# Fitting a minibinder to an SLH domain-containing protein

The target, an SLH domain-containing protein from Peptoniphilus harei, is shown with this sequence: MTQEEANKIFLSSKNFGLKYVITDKGPKLFYGNIKDFDPVIGQDEILRDYNGEIINFKEQISYPDLDKARNKDAILFLKDMEIGLIGRNLSDKITYQDFVKLLNGSSGMNSSYMDSFGLDLEKLKDKNILEKDVVKTLVTKNNLERFTKAKGIFKEDLYKNQKSLGDYESYYIIAKGFGYIDGDIDPDKEMTLEEILYLIYNSIK

The 70-residue binder starts as: GLRDRISDNIKKLKKPNPHPIINVPIDPEKAIDFLSKVLKRLKKEGADSEEDLNDEELGTVRLIEFIFAQ

The two are predicted to dock like this:
């Protein structure tokens, strides 16, 4: 993000008045008229206020490769709902930690406390998230896990190698039935941001 | 009670033209068989509470009720 873009986002903010600025000696708190400050982009390329909180989270969600996206309308819908990541391309592979941040929304980008949604972040945080864990997490987050218990009544042979899904089988069946998944599955695929956003979009639309 | 809910679910599954709200891919014959066994056990035990169901039984009853809910 350029300084000019950061200034535009900041000026549209309701969080005027108090600002800290990154200096050669570290962050320094300033009081004053907002016109006297340029907003400061942190080392993570995120525009923040005096407390390190993200300013105008929705407006900062910007994807350089949006014009190439297959599901542009879904991505823009999610951005309007403050669902997205800052400083990422839609084609980026997403880590387990980034996925958890995405699900926590602006809180996950601002604070160290996050709901892990049952994912073992101590072991997995820096690994690229697999489709099967995205699916399981969305089913669980949306309070549909109780329906995954109905293992004995599901149709067989809905997916190629369905039984090889193991404990994930019932999650995929519920996800299909609730419209999260509208195509083929690849349970061990490392997911891009665009692919994850499309699953999230389908889970809330 | 619970036994009546299960009986109603079996009736809905047996209808020639069911009207599900969502299209969860269940096997109706497997569902009828499963619920019939649960109903028979509950009748034998004089039980009529969700506390008398294991997680699979409860999840199955609730899923089928949800599928056909208005």
């Amino acid at each position: 993000m350029t300084q000019e873009e950061a200034n535009k986002i900041f000026l549209s903010s309701k969080n005027f008045g108090l600002k800290y600025v990154i200096t050669d000696k570290g962050p320094k708190l300033f009081y004053g008229n907002i016109k006297d400050f340029d907003p400061v982009i942190g080392q993570d390329e995120i525009l923040r206020d005096y407390n390190g909180e993200i300013i105008n989270f929705k407006e900062q969600i910007s994807y350089p490769d949006l014009d190439k996206a297959r599901n542009k309308d879904a991505i823009l819908f999610l951005k309007d709902m403050e669902i997205g990541l800052i400083g990422r391309n839609l084609s980026d592979k997403i880590t387990y930690q980034d996925f958890v941040k995405l699900l926590n929304g602006s809180s996950g980008m601002n604070s160290s406390y996050m709901d892990s949604f049952g994912l073992d972040l101590e072991k997995l945080k820096d690994k690229n998230i697999l489709e099967k864990d995205v699916v399981k997490t969305l089913v669980t987050k949306n309070n549909l896990e109780r329906f995954t218990k109905a293992k004995g009544i599901f149709k067989e042979d809905l997916y190629k190698n369905q039984k090889s899904l193991g404990d994930y089988e019932s999650y995929y069946i519920i996800a299909k039935g609730f419209g999260y998944i509208d195509g083929d599955i690849d349970p061990d695929k490392e997911m891009t941001l665009e692919e994850i956003l499309y699953l999230i979009y389908n889970s809330i639309k | 009670g619970l036994r009546d809910r299960i009986s109603d679910n079996i009736k809905k599954l047996k209808k020639p033209n069911p009207h599900p709200i969502i299209n969860v891919p269940i096997d109706p014959e497997k569902a009828i068989d499963f619920l019939s066994k649960v109903l028979k056990r509950l009748k034998k035990e004089g039980a009529d509470s969700e506390e008398d169901l294991n997680d699979e039984e409860l999840g199955t009853v609730r899923l089928i009720e949800f599928i056909f809910a208005q």

The site spans target residues 144–158 and 173–178, so residues numbered 70 or below are the binder's. Nonpolar Phe147, Ile153, Phe154 and Phe178 lie among charged residues such as Lys149, Lys155 and Glu156. Every structure and outcome here is computed rather than measured. Each mutant is compared with the parent, the best design so far.

## Helices 2, 3 and 4 against the nonpolar patch

What follows from p.Val24Ile in helix 2, with p.Lys30Phe and p.Phe34Gln in helix 3? The mutant scores level with the parent, which stays. Ile24 keeps valine's contacts with Gly177 and Phe178, while Phe30 and Gln34 still touch Ile153. The salt bridge from Lys30 to Glu156 disappears, suggesting that it is dispensable.

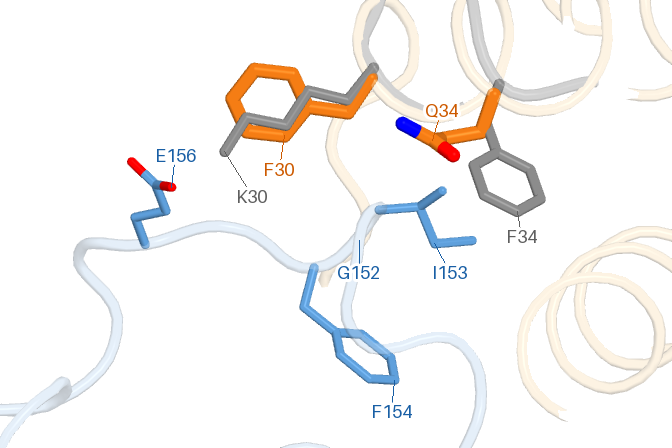
The sites of p.Lys30Phe and p.Phe34Gln near Ile153 and Glu156, with old side chains gray, new ones orange and target residues blue. Dashes in these pictures mark polar contacts in a single prediction; only those that persist from model to model count as bonds in the text.

How do p.Arg62Gln and p.Leu63Tyr, both in helix 4, fare? Predicted affinity is higher, and this becomes the parent. Tyr63 retains leucine's contacts with Phe147, Ala150 and Phe154 and also reaches Ile174. Gln62, like arginine, only grazes the target, but it removes a positive charge near Arg146. Either change could help.

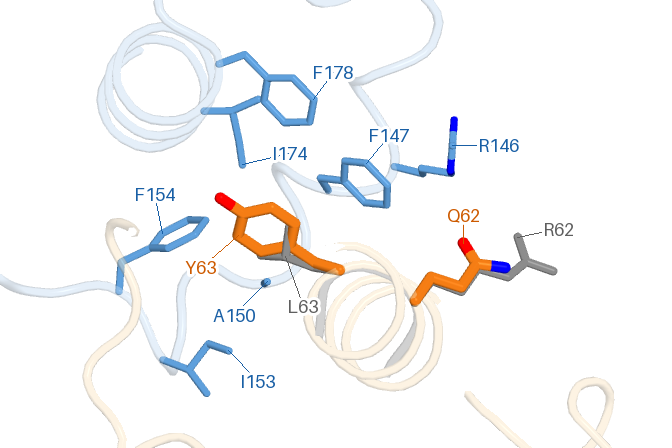
The sites of p.Leu63Tyr and p.Arg62Gln, with Arg146, Phe147, Phe154 and Ile174.

What about p.Pro18Val in a loop, p.Pro25Phe in helix 2 and p.Gly59Gln in helix 4? The modelled interaction gets much weaker. Residue 18 has no lasting contact in either form. Phe25 trades proline's Leu158 contact for Phe154, and Gln59 rests against Arg146 and Lys149, which glycine only brushed. These contacts do not explain the drop.

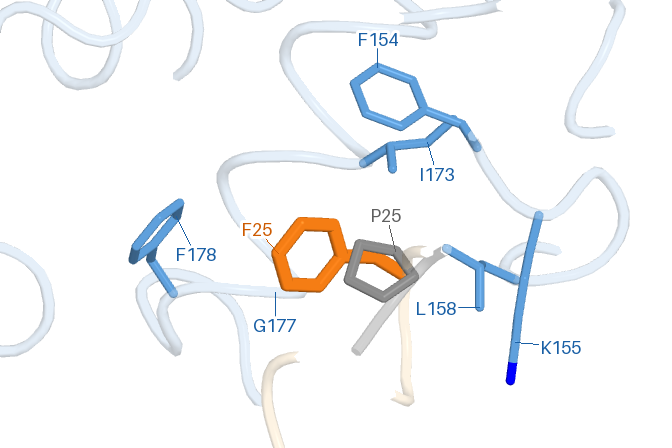
Position 25 in p.Pro25Phe, with Phe154, Leu158 and Ile173.

Where does combining p.Pro25Tyr, p.Thr60Ile and p.Tyr63Leu lead? It scores far below the parent. Tyr25 touches Phe154, Ile173 and Gly177, Ile60 keeps threonine's contacts, and Leu63 gives up Ala150 and Ile174. Tyrosine's hydroxyl may suit these nonpolar surroundings poorly, though no mutation is isolated.

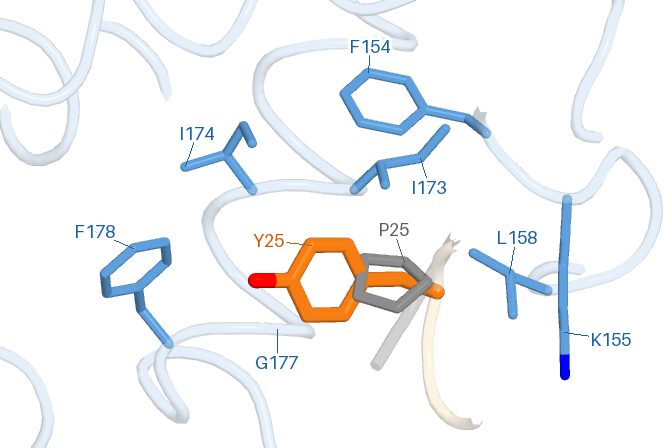
Position 25 in p.Pro25Tyr, with Phe154, Ile173 and Gly177.

How do p.Pro25Phe and p.Gly59Gln do as a pair? Predicted affinity is again much lower, so the earlier drop did not require Val18. Gln59 hydrogen-bonds to Arg146, but with Phe25 present, Tyr63 loses Ile174. The two rings may compete for space.

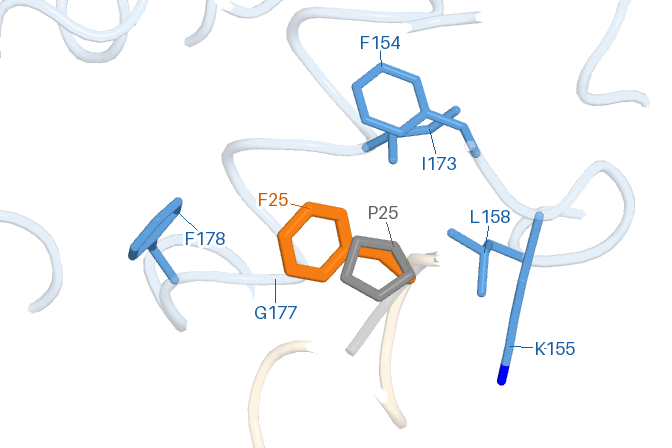
The p.Pro25Phe site, with Phe154, Ile173 and Phe178.

And p.Pro25Phe and p.Gly59Gln together with p.Tyr63Leu? This mutant scores above the parent and replaces it. Phe25 now contacts Phe154, Ile173, Ile174, Gly177 and Phe178, while Leu63 meets Phe147, Phe154 and Phe178. Gln59 hydrogen-bonds to the backbone of Arg146, Thr148 and Lys149. Only residue 63 differs from the previous mutant, so leucine makes the difference in this setting, probably by leaving room for Phe25.

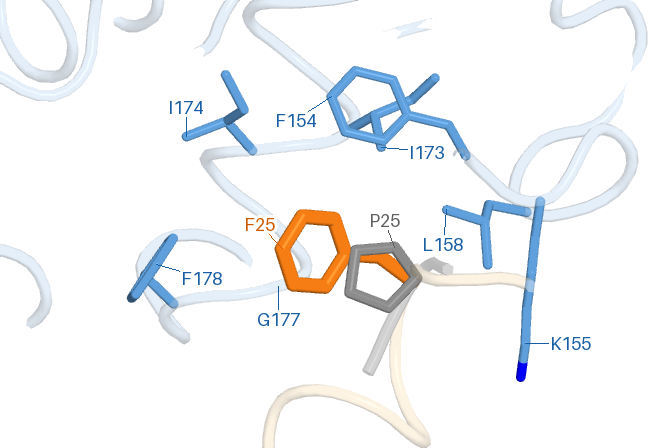
The p.Pro25Phe site, with Phe154, Ile174 and Phe178.

## Around Phe147 and Phe178

What happens with p.Ile26Phe in a loop and p.Phe66Lys in helix 4? The modelled interaction becomes far weaker. Phe26 adds Phe154 to its Ile153 contact, while Lys66 loses Leu144 and stays against Phe147 and Phe178. A charge in this greasy patch is a plausible cost, although the bulkier residue 26 may contribute.

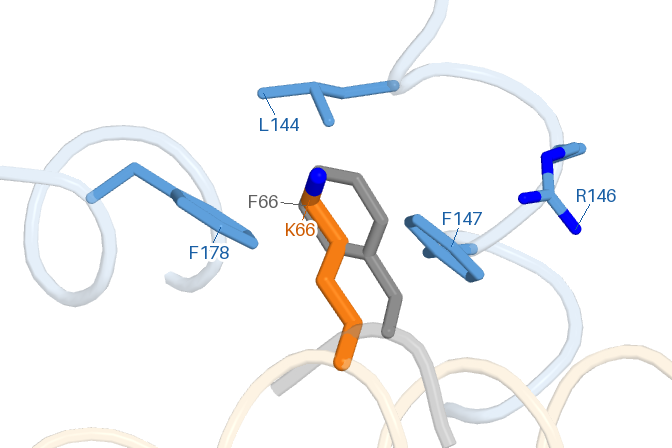
Position 66 in p.Phe66Lys, with Leu144, Phe147 and Phe178.

What is the effect of p.Ile21Leu, p.Ala31Pro and p.Leu63Asp? The mutant scores far below the parent, and no reliable bound arrangement emerges. In the parent, Ile21 touches Phe178, Ala31 touches Ile153, and Leu63 sits among three phenylalanines. Proline could disrupt helix 3, and burying aspartate among aromatic rings is usually costly.

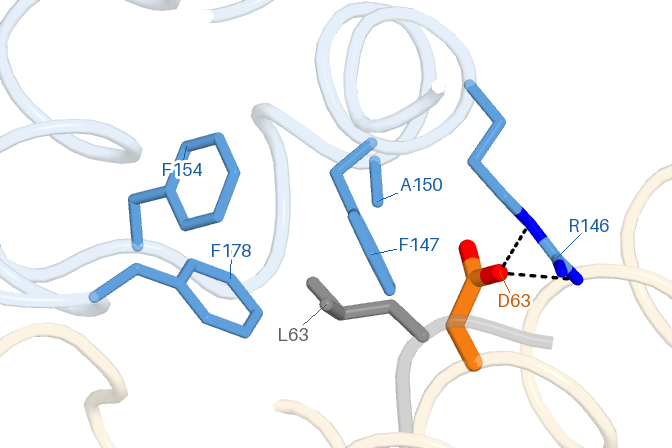
Position 63 in p.Leu63Asp, with Phe147, Phe154 and Phe178.

How does the binder respond to p.Val24Ala and p.Thr60Ile? Predicted affinity is essentially unchanged, and the parent stays. Ala24 loses Lys176 but keeps Gly177, and Ile60 adds Ala150 to its Ile153 contact. Both positions seem tolerant, unless their effects cancel.

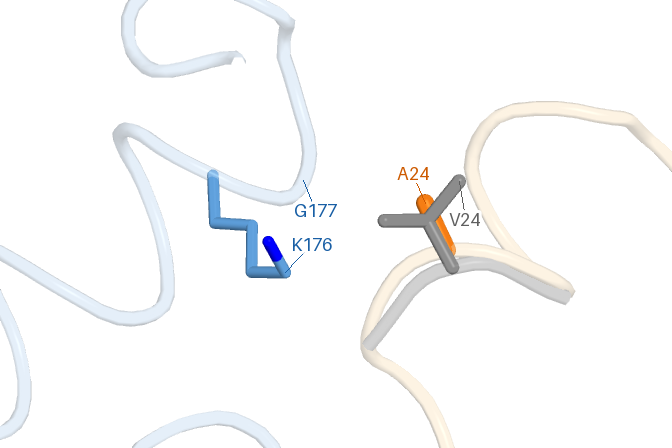
Position 24 in p.Val24Ala, with Lys176 and Gly177.

What comes of p.Ile21Leu with p.Leu63Ala? Predicted affinity is much lower. Leu21 only skims Phe178, where isoleucine packed, and Ala63 keeps Phe147 but loses Phe154 and Phe178. Alanine probably leaves a cavity, though both mutations thin the packing.

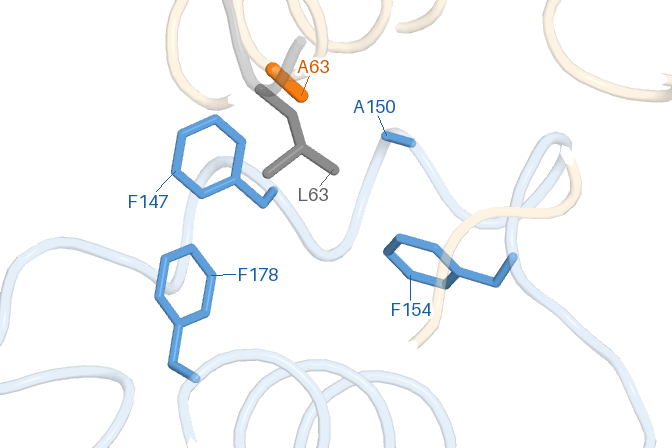
Position 63 in p.Leu63Ala, with Phe147, Phe154 and Phe178.

What do p.Lys30Glu, p.Asp55Glu and p.Ile67Lys do? The modelled interaction holds steady, and they are not kept. Glu30 loses the salt bridge to Glu156, again suggesting it matters little, while Glu55 preserves the one to Lys149. Lys67 still touches Phe178 and hydrogen-bonds to the Gly177 backbone, which may help accommodate its charge.

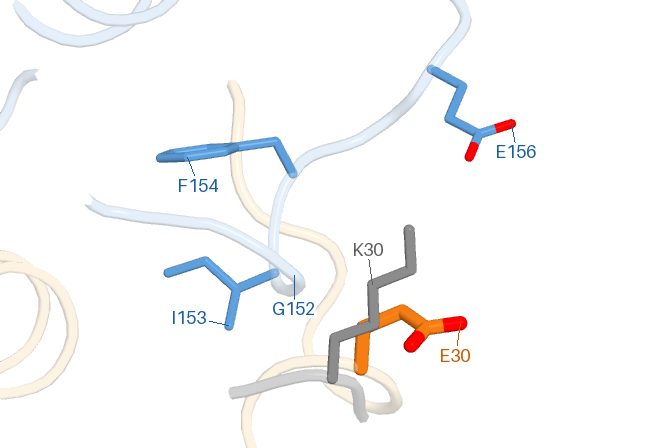
Position 30 in p.Lys30Glu, with Ile153 and Glu156.

How does p.Gln62Val with p.Leu63Lys compare? It scores far below the parent, with the binder's placement left uncertain. Gln62 hardly touched Phe147, so suspicion falls on replacing the well-packed Leu63 with a charge, although valine also favors helices less than glutamine does.

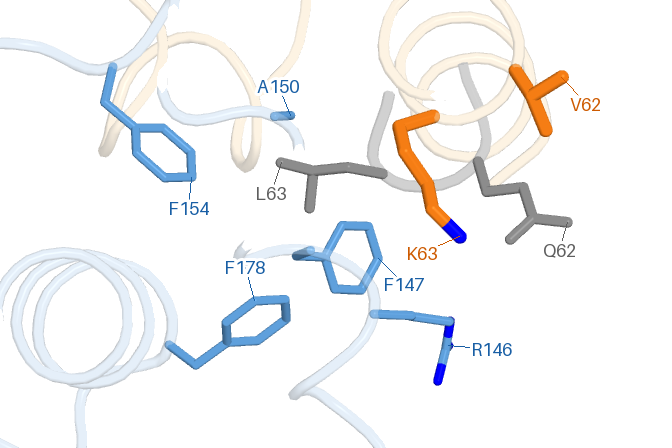
The sites of p.Leu63Lys and p.Gln62Val, with Phe147, Phe154 and Phe178.

What results from p.Ile21Glu, p.Glu56His and p.Phe66Tyr? The modelled interaction gets weaker. Glu21 loses isoleucine's packing against Phe178. His56 gains a hydrogen bond to the Lys149 backbone, and Tyr66 keeps phenylalanine's partners. Lost nonpolar cover at 21 is a likely cause, though the added hydroxyl at 66 may also count.

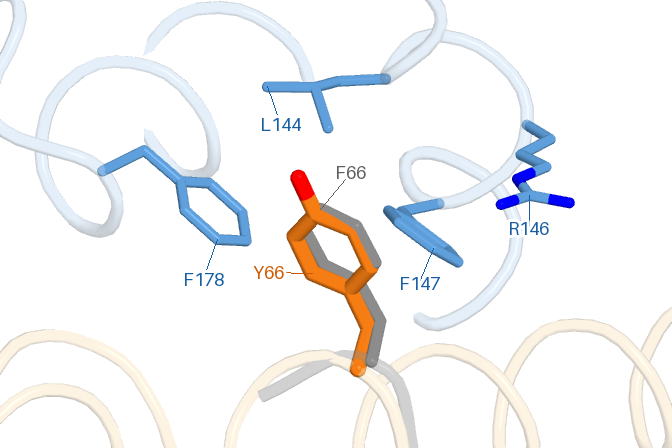
Position 66 in p.Phe66Tyr, with Leu144, Phe147 and Phe178.

## The Lys149 loop and the edges of the site

What about p.Phe34Asn and p.Asp55Ser? The mutant scores on a par with the parent, which is retained. Asn34 still touches Ile153, and Ser55 replaces the salt bridge to Lys149 with a hydrogen bond. Neither the ring at 34 nor the charge at 55 appears essential.

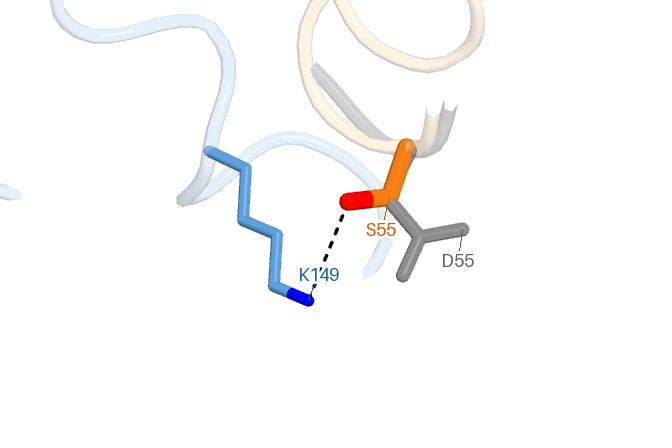
Position 55 in p.Asp55Ser, with Lys149.

How do p.Asn23His, p.Asp55Glu and p.Gln59Asn fare? Predicted affinity is lower. His23 keeps the backbone hydrogen bond to Lys155, and Glu55 keeps its salt bridge. The shorter Asn59 loses Phe147 and glutamine's hydrogen bonds to the loop backbone, but the mutations' effects cannot be separated.

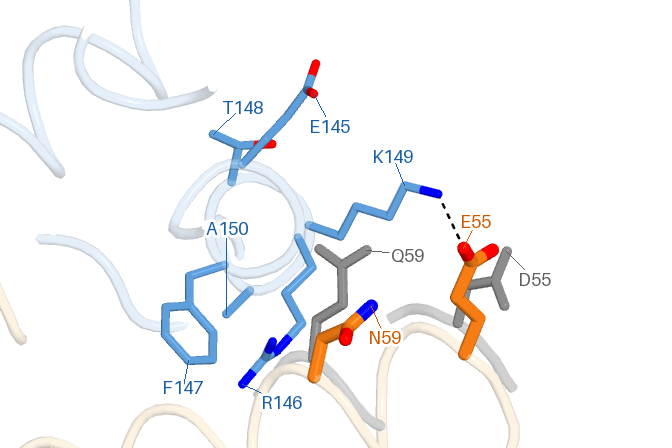
The sites of p.Gln59Asn and p.Asp55Glu, with Arg146, Thr148 and Lys149.

And p.Asn23Asp with p.Gln59His? Predicted affinity is about the same, so the parent remains. Asp23 keeps the backbone bond to Lys155. His59 loses the same contacts as Asn59, so those losses alone seem unable to explain the previous result. Histidine may fill the space better, or Asp23 may compensate through its charge near Lys155.

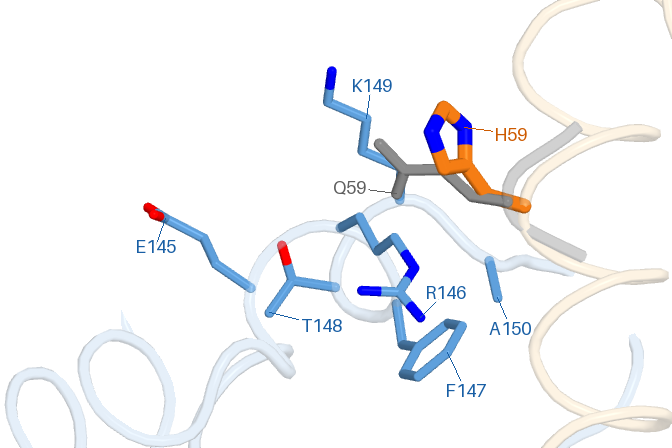
Position 59 in p.Gln59His, with Arg146, Thr148 and Lys149.

What follows from p.Val24Glu, p.Gln62Trp and p.Phe66Glu? The mutant scores below the parent. Glu24 only brushes Lys176 and Gly177, where valine packed, and Trp62 stays marginal despite its size. Glu66 loses Leu144 and Phe178, consistent with this patch disfavoring charge, though Glu24 may share responsibility.

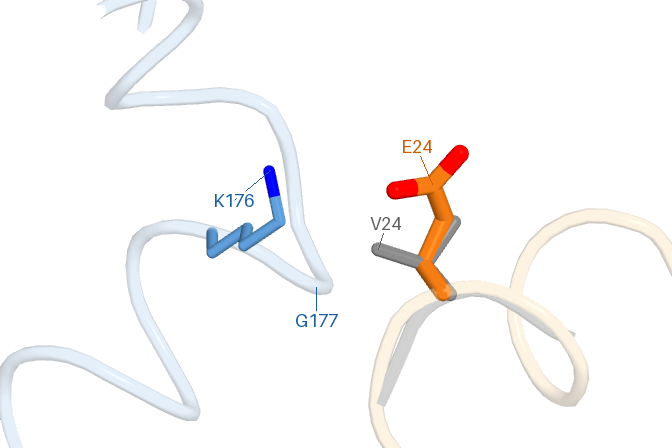
Position 24 in p.Val24Glu, with Lys176 and Gly177.

What is the effect of p.Asn23Asp, p.Phe25Met and p.Phe66Trp? The modelled interaction is about as strong as before, and the parent stays. Asp23 keeps its backbone bond, and flexible, nonpolar Met25 reproduces phenylalanine's contacts. Trp66 packs only against Phe178, suggesting that hydrophobic bulk matters more there than reaching Leu144.

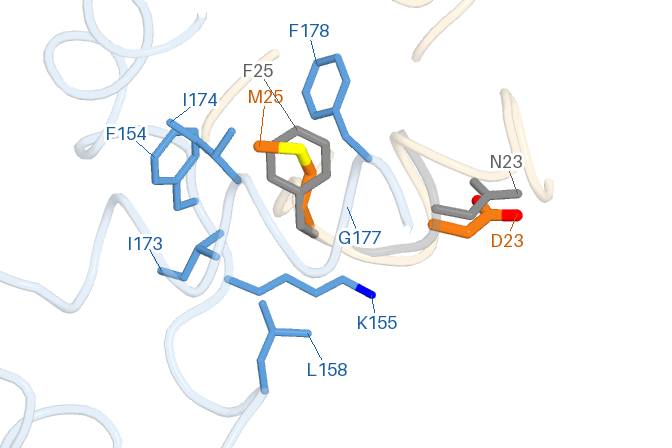
The sites of p.Phe25Met and p.Asn23Asp, with Phe154, Lys155 and Phe178.

## What the target wants

The best design carries p.Pro25Phe, p.Gly59Gln and p.Arg62Gln, with the original Leu63 restored. It scores far above the starting design, and its interface is predicted with confidence.

Its sequence is: GLRDRISDNIKKLKKPNPHPIINVFIDPEKAIDFLSKVLKRLKKEGADSEEDLNDEELQTVQLIEFIFAQ

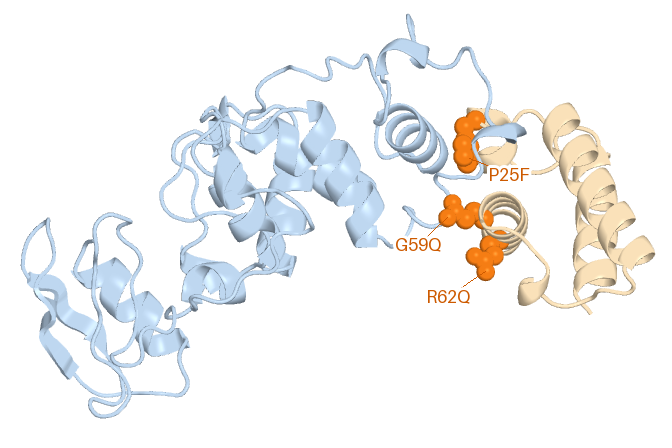
The whole complex, with the target pale blue, the binder pale orange and side chains that differ from the start as orange spheres.

The predictions favor a closely fitted nonpolar core against target Phe147, Phe154, Ile174 and Phe178. That means phenylalanine or methionine at binder position 25, leucine at 63, isoleucine at 21 and a large hydrophobic ring at 66. Backbone hydrogen bonds from binder residues 23 and 25 to Lys155, and from 27 to Ile153, flank this core. At 59, glutamine suits the loop from Arg146 to Lys149, and histidine appears acceptable. Positions 30, 34, 55 and 60 look permissive, and neither salt bridge seems required.

The models disfavor pairing Phe25 with Tyr63. Although tested only alongside other mutations, charges at 21, 63 or 66, alanine at 63, tyrosine at 25 and proline within helix 3 also look best avoided.